# Nanobody substitutions against ribonuclease VapC

The target, ribonuclease VapC: MIYLESAAVVKLVHAEAETQALRDWLDERAETGWTSSVLAEIESSRALARHAPEAIARLHPVLDLIELVELDAGIRILAQTVKPATVRSLDAIHLATALRIRSQLTSFVTYDKRLADAAQAAGLTVDMPA

The starting nanobody, numbered sequentially like the target: QVQLQESGGGLVQAGGSLRLSCAASGIVFRVFSVAWYRQTPGKQRERIAIIIGDLIESYVDSVKGRFTISRDDAKNTMYLQMNSLIPEDTAVYYCNLLTFRNLQRNSFWGRGTQVTVSS

A model of the two together, with the target as the first chain:
């Protein structure tokens, strides 16, 4: 599984500078499924509403291709302790979700430098196709 | 029970065309990645084309520009249009459906259809 955090989901819905590189990178890994947190649905919807409202109609077809992992009690507990403590709460939930399912992940895809550093330090394989 | 039925294989002269079809039953087709594979005797089965939603359409170099994968979600059917066929395209062609559910890979295969390209 490839974990796509919210910025990656937005790039698949609305073309940005990194979108073509991200599509090519996923194309090379086309037999690997896509997953994220349920937060990605909320965060991507809100980001599109602010920055590309015309693209909102394309969001749900993209989300249908992504298995969204629920924010259960185990993930909530894990998110309280992810390192470092300076990781923001929403990013901590993404990291905790990925760590919960790490045995099934081949990559954690993010465009946020702080989250990428925290994910690498936790032993995840991090990619930032650009 | 998911069932896949392939059709459209056969004998064709080099330079000719064939259209393979794969009809699926027992599924919601839109949630699957759809792919075509082929296998020659003594070799491993190779993926030659794949389509994922409206985001990805990918081909191996040996068929790129000659083969086109497509899907019709209303008919639960996928297709492979094969143009400019060469003898090296002779193989058994398999359709494949792939999805991920509960973080688990679920893969379904057709029985295969023989394509033979004569010189």
């Amino acid at each position: 599984m490839i974990y796509l955090e919210s910025a990656a989901v937005v790039k698949l819905v609305h073309a940005e500078a990194e979108t073509q590189a991200l599509r090519d990178w996923l194309d090379e890994r086309a037999e690997t499924g896509w997953t994220s947190s349920v937060l990605a649905e909320i965060e991507s919807s809100r980001a599109l509403a602010r920055h590309a409202p015309e693209a909102i109609a394309r969001l749900h077809p993209v989300l249908d291709l992504i298995e969204l992992v629920e924010l259960d009690a185990g993930i909530r507990i894990l998110a309280q302790t992810v390192k470092p403590a300076t990781v923001r709460s929403l990013d901590a939930i993404h990291l905790a979700t990925a760590l919960r399912i790490r045995s099934q992940l081949t990559s954690f895809v993010t465009y946020d430098k702080r989250l990428a550093d925290a994910a690498q330090a936790a032993g995840l394989t991090v990619d930032m196709p650009a | 029970q998911v069932q896949l039925q392939e059709s459209g294989g056969g004998l064709v002269q080099a330079g000719g065309s064939l259209r393979l079809s794969c009809a699926a039953s027992g599924i919601v087709f839109r949630v699957f990645s759809v792919a075509w594979y082929r296998q020659t005797p003594g070799k491993q089965r190779e993926r030659i084309a794949i389509i994922i939603g409206d985001l990805i359409e990918s081909y191996v170099d040996s068929v790129k520009g000659r083969f086109t994968i497509s899907r019709d979600d209303a008919k639960n059917t996928m297709y492979l249009q094969m143009n400019s066929l060469i003898p090296e395209d002779t193989a058994v062609y398999y359709c494949n459906l792939l999805t991920f559910r509960n973080l688990q890979r679920n893969s379904f295969w057709g029985r295969g259809t023989q394509v033979t390209v004569s010189s």

None of these binders has been made or assayed; all structures and binding effects are predictions.

## Leu103→Pro

With Leu103→Pro in the binder, predicted binding worsens sharply. In CDR3, Leu103 rests against target Met1, Glu67, Ile101 and Gln104 and forms a backbone hydrogen bond with Glu67. The mutant cannot be placed reliably, perhaps because proline constrains the loop and lacks an amide hydrogen. The starting sequence remains the working design.

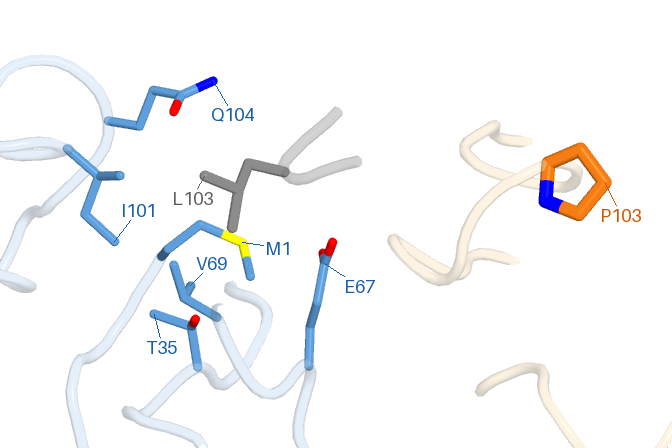
Leu103→Pro (old side chain gray, new orange) overlaid on the earlier pose near target Met1, Glu67 and Ile101 (blue). Only one of the repeated predictions is pictured each time, with dashes for its possible hydrogen bonds; the text follows the consensus of the predictions, so the two can differ.

## Ile56→Asn and Leu103→Thr

Carrying Ile56→Asn and Leu103→Thr, the modelled complex appears far less stable. In CDR2, Ile56 had covered target Leu26, Asp27 and Trp34. Both substitutions replace a hydrophobic contact residue with a polar one, and no dependable pose emerges. Either could be responsible.

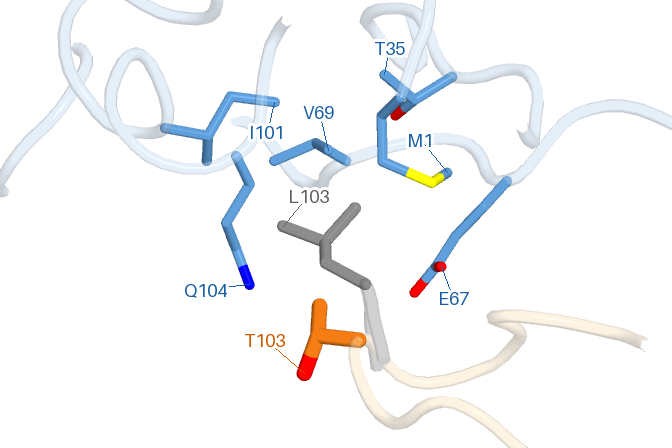
Leu103→Thr overlaid on the earlier pose beside target Met1, Glu67 and Ile101.

## Leu103→Phe

Provided Leu103→Phe is present, the binder's hold is expected to tighten. Phenylalanine keeps leucine's partners and backbone bond while also reaching target Thr35 and Val69. Its broad ring probably fills this largely nonpolar site better, although binder Leu55 loses target Leu65. This mutant becomes the working design.

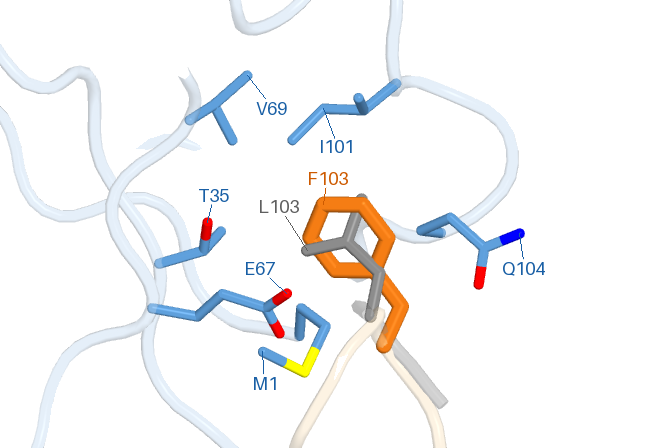
Leu103→Phe among target Met1, Thr35, Glu67, Val69, Ile101 and Gln104.

## Leu98→Phe and Phe100→Asp

For Leu98→Phe with Phe100→Asp, the predicted verdict is much weaker binding. Both CDR3 residues had touched target Glu31, and Phe100 also covered Met1, Thr32 and Gly33. The mutant has no trustworthy pose. Trading a ring for a carboxylate near Glu31 is plausibly costly, though the bulkier residue 98 may contribute.

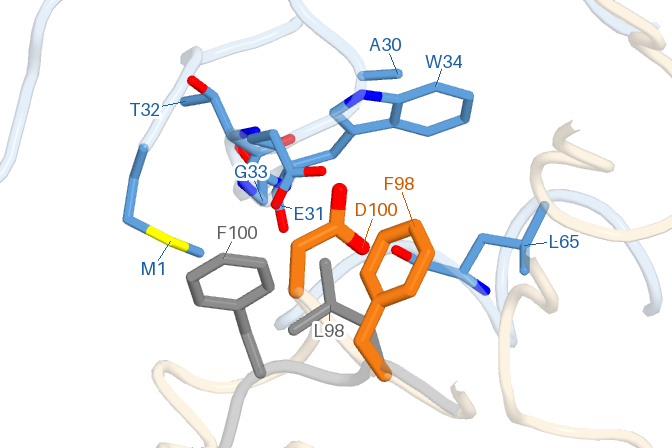
Leu98→Phe and Phe100→Asp overlaid on the earlier pose near target Met1, Glu31 and Gly33.

## Ile52→Val and Phe100→Ser

With Ile52→Val and Phe100→Ser, the complex is predicted to be much less stable. In CDR2, Val52 keeps target Trp34 but loses Ala30, while Ser100 only grazes Met1, Gly33 and Glu67. Binder Arg47 and Arg105 lose their salt bridges to target Glu31. New contacts elsewhere apparently cannot compensate for the two smaller side chains.

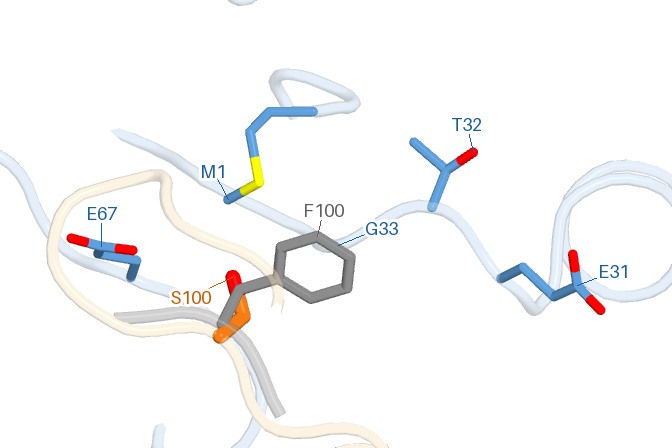
Phe100→Ser near target Met1, Glu31, Thr32 and Gly33.

## Val31→Lys and Phe103→Lys

Given Val31→Lys and Phe103→Lys, the predicted hold loosens greatly. In CDR1, Val31 had merely brushed target Asp64, and lysine finds no lasting partner. Lys103 retains the backbone bond and target Ile101 and Gln104, but gives up packing against Met1, Thr35, Glu67 and Val69. That loss is the likelier cause, though it is not isolated.

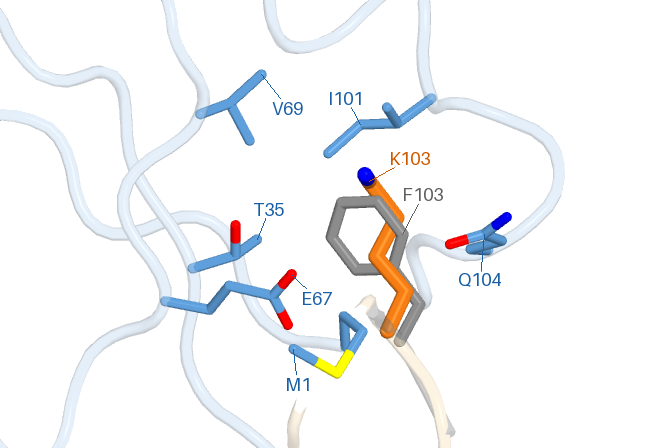
Phe103→Lys among target Met1, Glu67, Val69 and Ile101.

## Arg30→Ala and Gly53→Asn

Arg30→Ala with Gly53→Asn leaves predicted binding about steady. Ala30 in CDR1 forfeits the salt bridge to target Asp64. In CDR2, where glycine only skimmed target Leu65, Asn53 leans against it and hydrogen-bonds to the Pro61 backbone. Binder Phe32 also gains target Gly33, Trp34 and Leu65. Gains and losses may cancel, and neither substitution is retained.

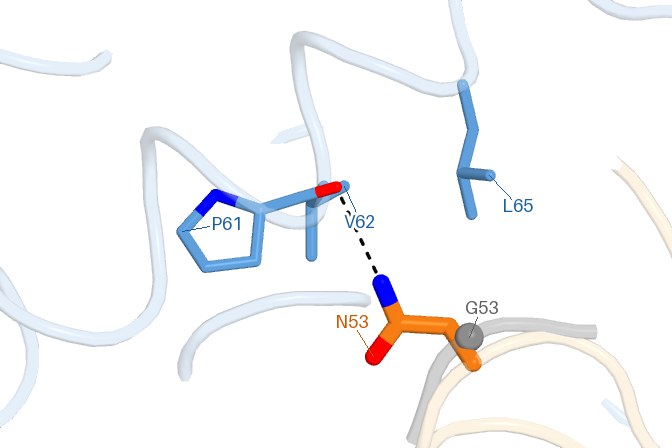
Gly53→Asn beside target Pro61, Val62 and Leu65.

## Gly53→Leu and Ser58→Glu

Bearing Gly53→Leu and Ser58→Glu, the modelled complex looks far less stable, and its arrangement is uncertain. Ser58 in CDR2 had hydrogen-bonded to target Asp27, which glutamate could repel. Leucine might also crowd target Leu65, although asparagine found room there.

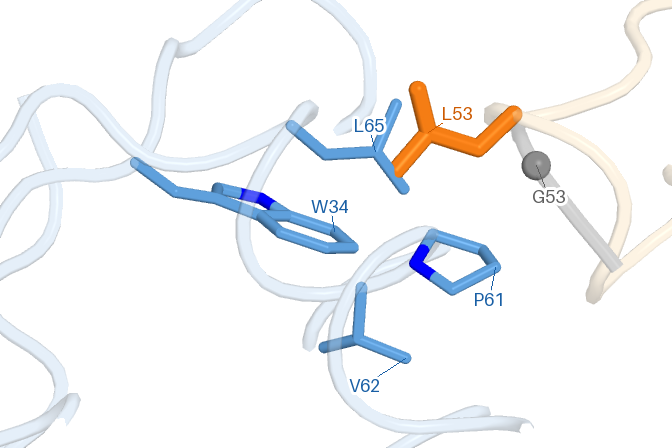
Gly53→Leu overlaid on the earlier pose near target Trp34, Pro61 and Leu65.

## Leu55→Val

With Leu55→Val present, the hold is expected to stay much the same. The shorter CDR2 residue keeps target Leu12 and Trp34, loses Val62 and gains a backbone hydrogen bond to Arg23. Binder Arg101 gains a bond to the target's Asp64 backbone, while Phe103 loses its bond to Glu67. The exchange seems even, and the working design keeps leucine.

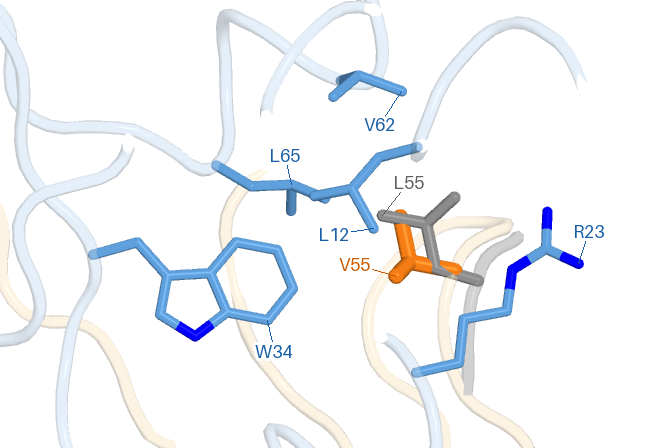
Leu55→Val among target Leu12, Arg23, Trp34 and Val62.

## Phe32→His and Leu55→Val

For Phe32→His with Leu55→Val, predicted binding improves. Phe32 in CDR1 had no persistent partner, whereas His32 settles against target Trp34. Val55 behaves as before, and binder Arg47 switches its salt bridge from target Glu31 to Asp27. Since valine alone was neutral, histidine probably supplies the gain, at least alongside Val55. Both enter the working design.

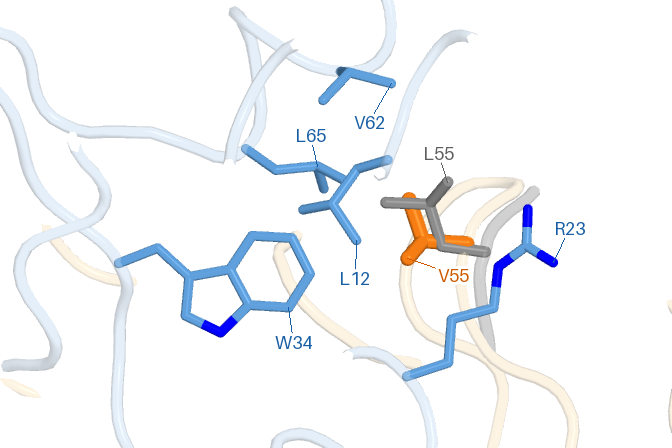
Leu55→Val with target Leu12, Arg23, Trp34 and Val62.

## Phe100→Leu

Carrying Phe100→Leu, the complex appears far less stable in the prediction. Leucine keeps target Met1 and Gly33 but loses Thr32, and binder Arg105 loses its salt bridge to Glu31. Hydrophobicity alone seems insufficient: a flat ring may lie better across this loop of the target.

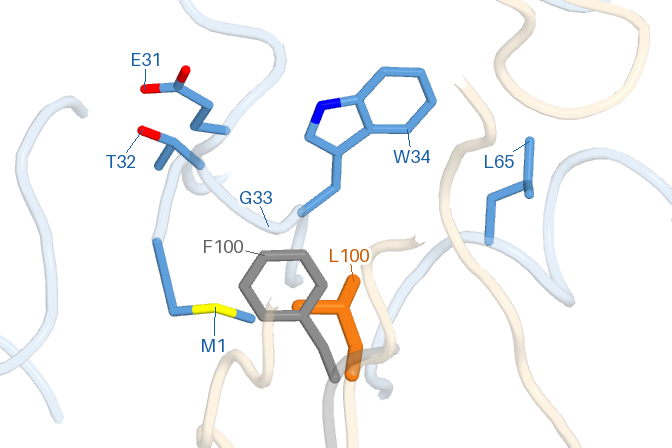
Phe100→Leu near target Met1, Glu31, Thr32 and Gly33.

## Arg30→Met and Phe103→Ile

Once Arg30→Met and Phe103→Ile are introduced, the expected hold slackens drastically, with no credible pose. Methionine cannot form a salt bridge with target Asp64, and β-branched isoleucine may fit poorly between Met1 and Val69. The earlier tolerance of Ala30, albeit with Asn53, points tentatively to position 103.

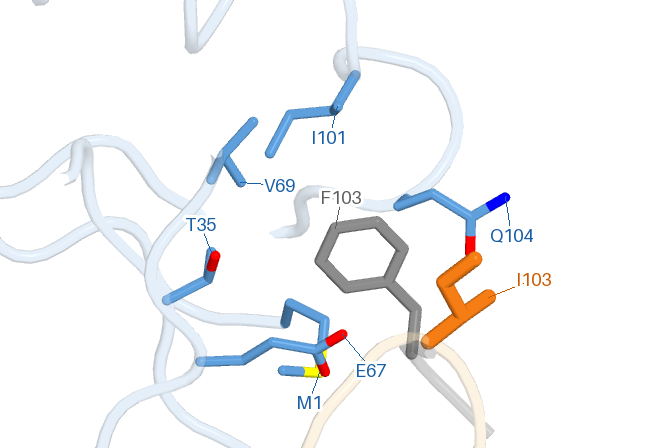
Phe103→Ile overlaid on the earlier pose among target Met1, Val69 and Ile101.

## Asn102→Ser and Phe103→Trp

With Asn102→Ser and Phe103→Trp, predicted binding falls steeply. Both original CDR3 residues made backbone hydrogen bonds to target Glu67, but neither replacement maintains any contact. The binder shifts, and its Ile56 leaves target Asp27. Tryptophan may be too large, or serine may alter the loop's shape.

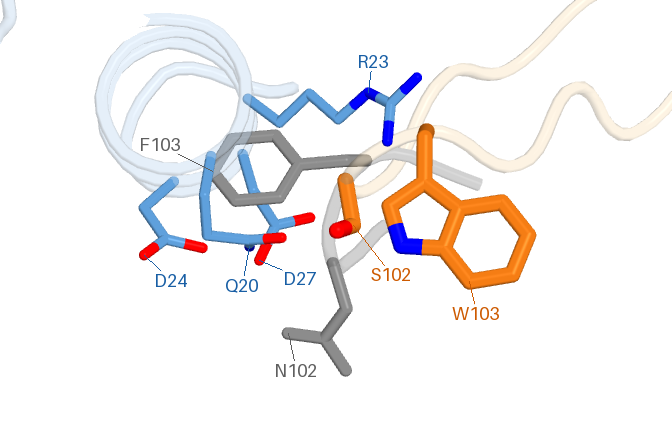
Asn102→Ser and Phe103→Trp, with the old binder overlaid on the new pose and target Gln20, Arg23, Asp24 and Asp27 drawn.

## Arg101→Glu

Carrying Arg101→Glu, the modelled complex appears as stable as the working design. Either CDR3 side chain only brushes target Glu67, which probably explains why reversing the charge matters so little. Arginine stays.

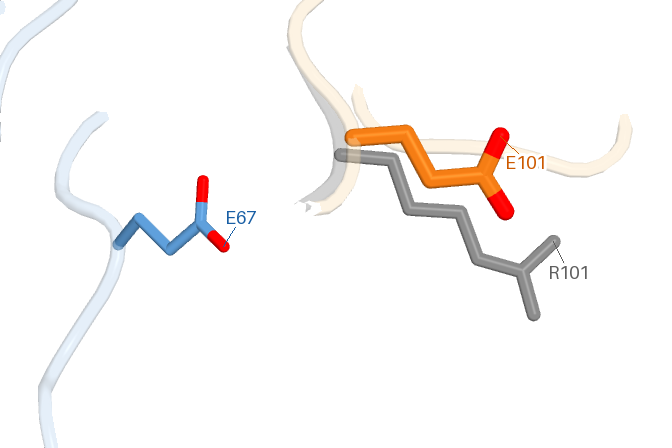
Arg101→Glu beside target Glu67.

## Asn102→Phe and Phe103→Tyr

If Asn102→Phe and Phe103→Tyr are present, the hold is predicted to weaken greatly. No reliable pose shows what becomes of the two backbone bonds to target Glu67. Tyrosine's hydroxyl may be unwelcome near target Val69 and Ile101, or a ring at 102 may distort the loop.

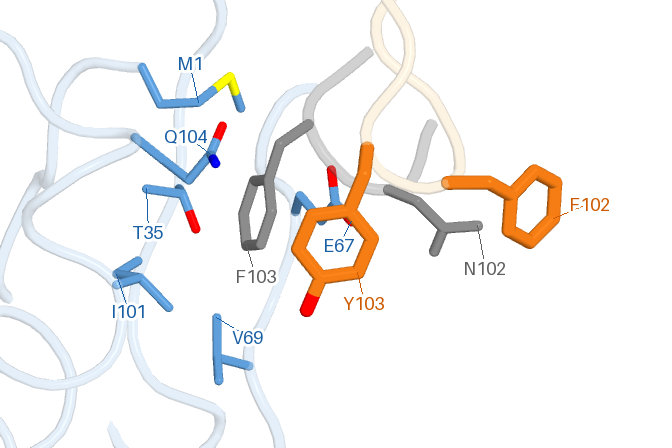
Asn102→Phe and Phe103→Tyr overlaid on the earlier pose near target Met1, Glu67, Val69 and Ile101.

## His32→Leu

For His32→Leu, predicted binding worsens. Leucine abandons target Trp34 and only skims Ala30, Thr32, Gly33 and Leu65, while binder Ile52 loses Leu65. Histidine's compact, polar ring seems to suit this spot better than either leucine or phenylalanine.

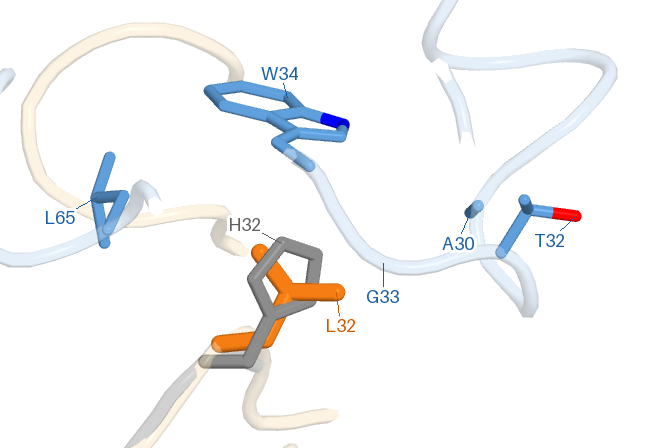
His32→Leu among target Ala30, Gly33, Trp34 and Leu65.

## Ile56→Leu

With Ile56→Leu, the computed complex looks about equally stable. Leucine keeps target Asp27 and exchanges Leu26 for Arg23. Binder Val55 gains target Val62 as Ile52 loses Leu65. This helical surface apparently accepts either isomer, and isoleucine is kept.

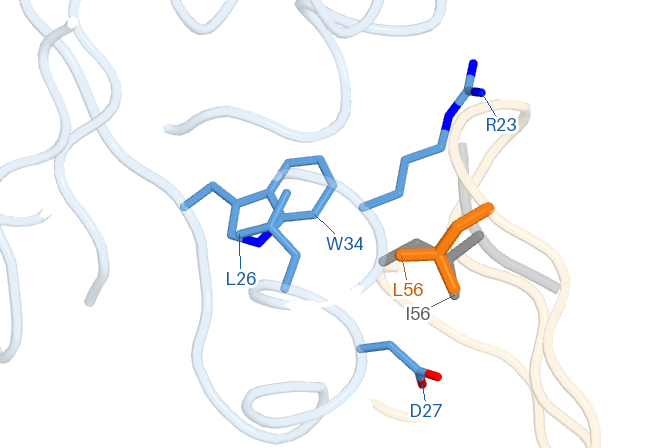
Ile56→Leu beside target Arg23, Leu26, Asp27 and Trp34.

## Arg30→Asp and Leu98→Phe

Given Arg30→Asp and Leu98→Phe, the expected hold loosens. Asp30 loses target Asp64, plausibly through charge repulsion, and Phe98 loses Glu31. Binder His32 also leaves target Trp34. New contacts, including a restored salt bridge from binder Arg47 to Glu31, apparently fall short. The two substitutions' effects cannot be separated.

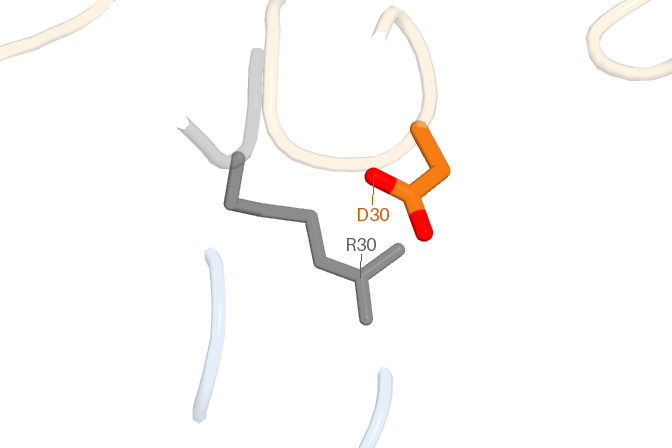
Arg30→Asp, with the old binder overlaid on the new pose and no target residue near enough to draw.

## What VapC asks of a binder

The best design carries Phe32→His, Leu55→Val and Leu103→Phe. It is predicted to bind far better than the starting nanobody, with a confidently modelled interface.

Its sequence: QVQLQESGGGLVQAGGSLRLSCAASGIVFRVHSVAWYRQTPGKQRERIAIIIGDVIESYVDSVKGRFTISRDDAKNTMYLQMNSLIPEDTAVYYCNLLTFRNFQRNSFWGRGTQVTVSS

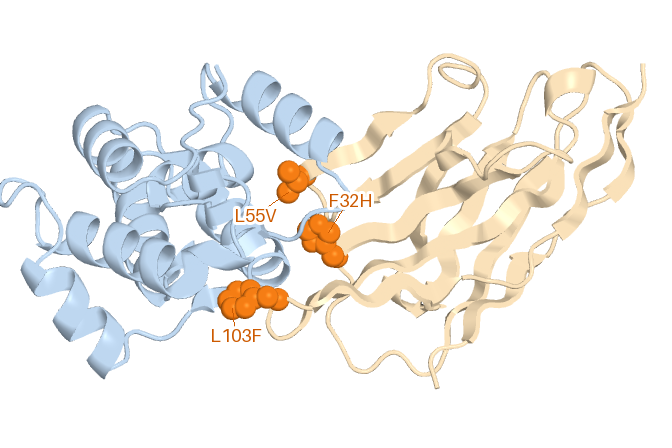
The final complex, with the target pale blue, the binder pale orange and the substituted side chains as orange spheres.

The predictions favor two phenylalanines in CDR3. Phe100 covers target Met1, Thr32 and Gly33, and even leucine is a poor replacement. Phe103 fills the site bounded by Met1, Thr35, Val69 and Ile101, while its backbone and that of Asn102 bond to Glu67. Proline at 103 fares badly, as does every mutant with threonine, lysine, isoleucine, tyrosine or tryptophan there, though each of those carries a second substitution.

Around target Trp34 and the neighboring helices, the models prefer histidine at binder position 32 and aliphatic residues at 52, 55 and 56. Leucine and valine are comparable at 55, as are isoleucine and leucine at 56.

The target's acidic residues are met by positive charges and hydrogen-bond donors: binder Arg30 pairs with Asp64, Arg47 and Ser58 with Asp27, and Tyr37 and Arg105 with Glu31. The predictions argue against acidic residues at 30, 58 and 100 and phenylalanine at 98, although that evidence comes only from double mutants. Peripheral position 101 tolerates either charge.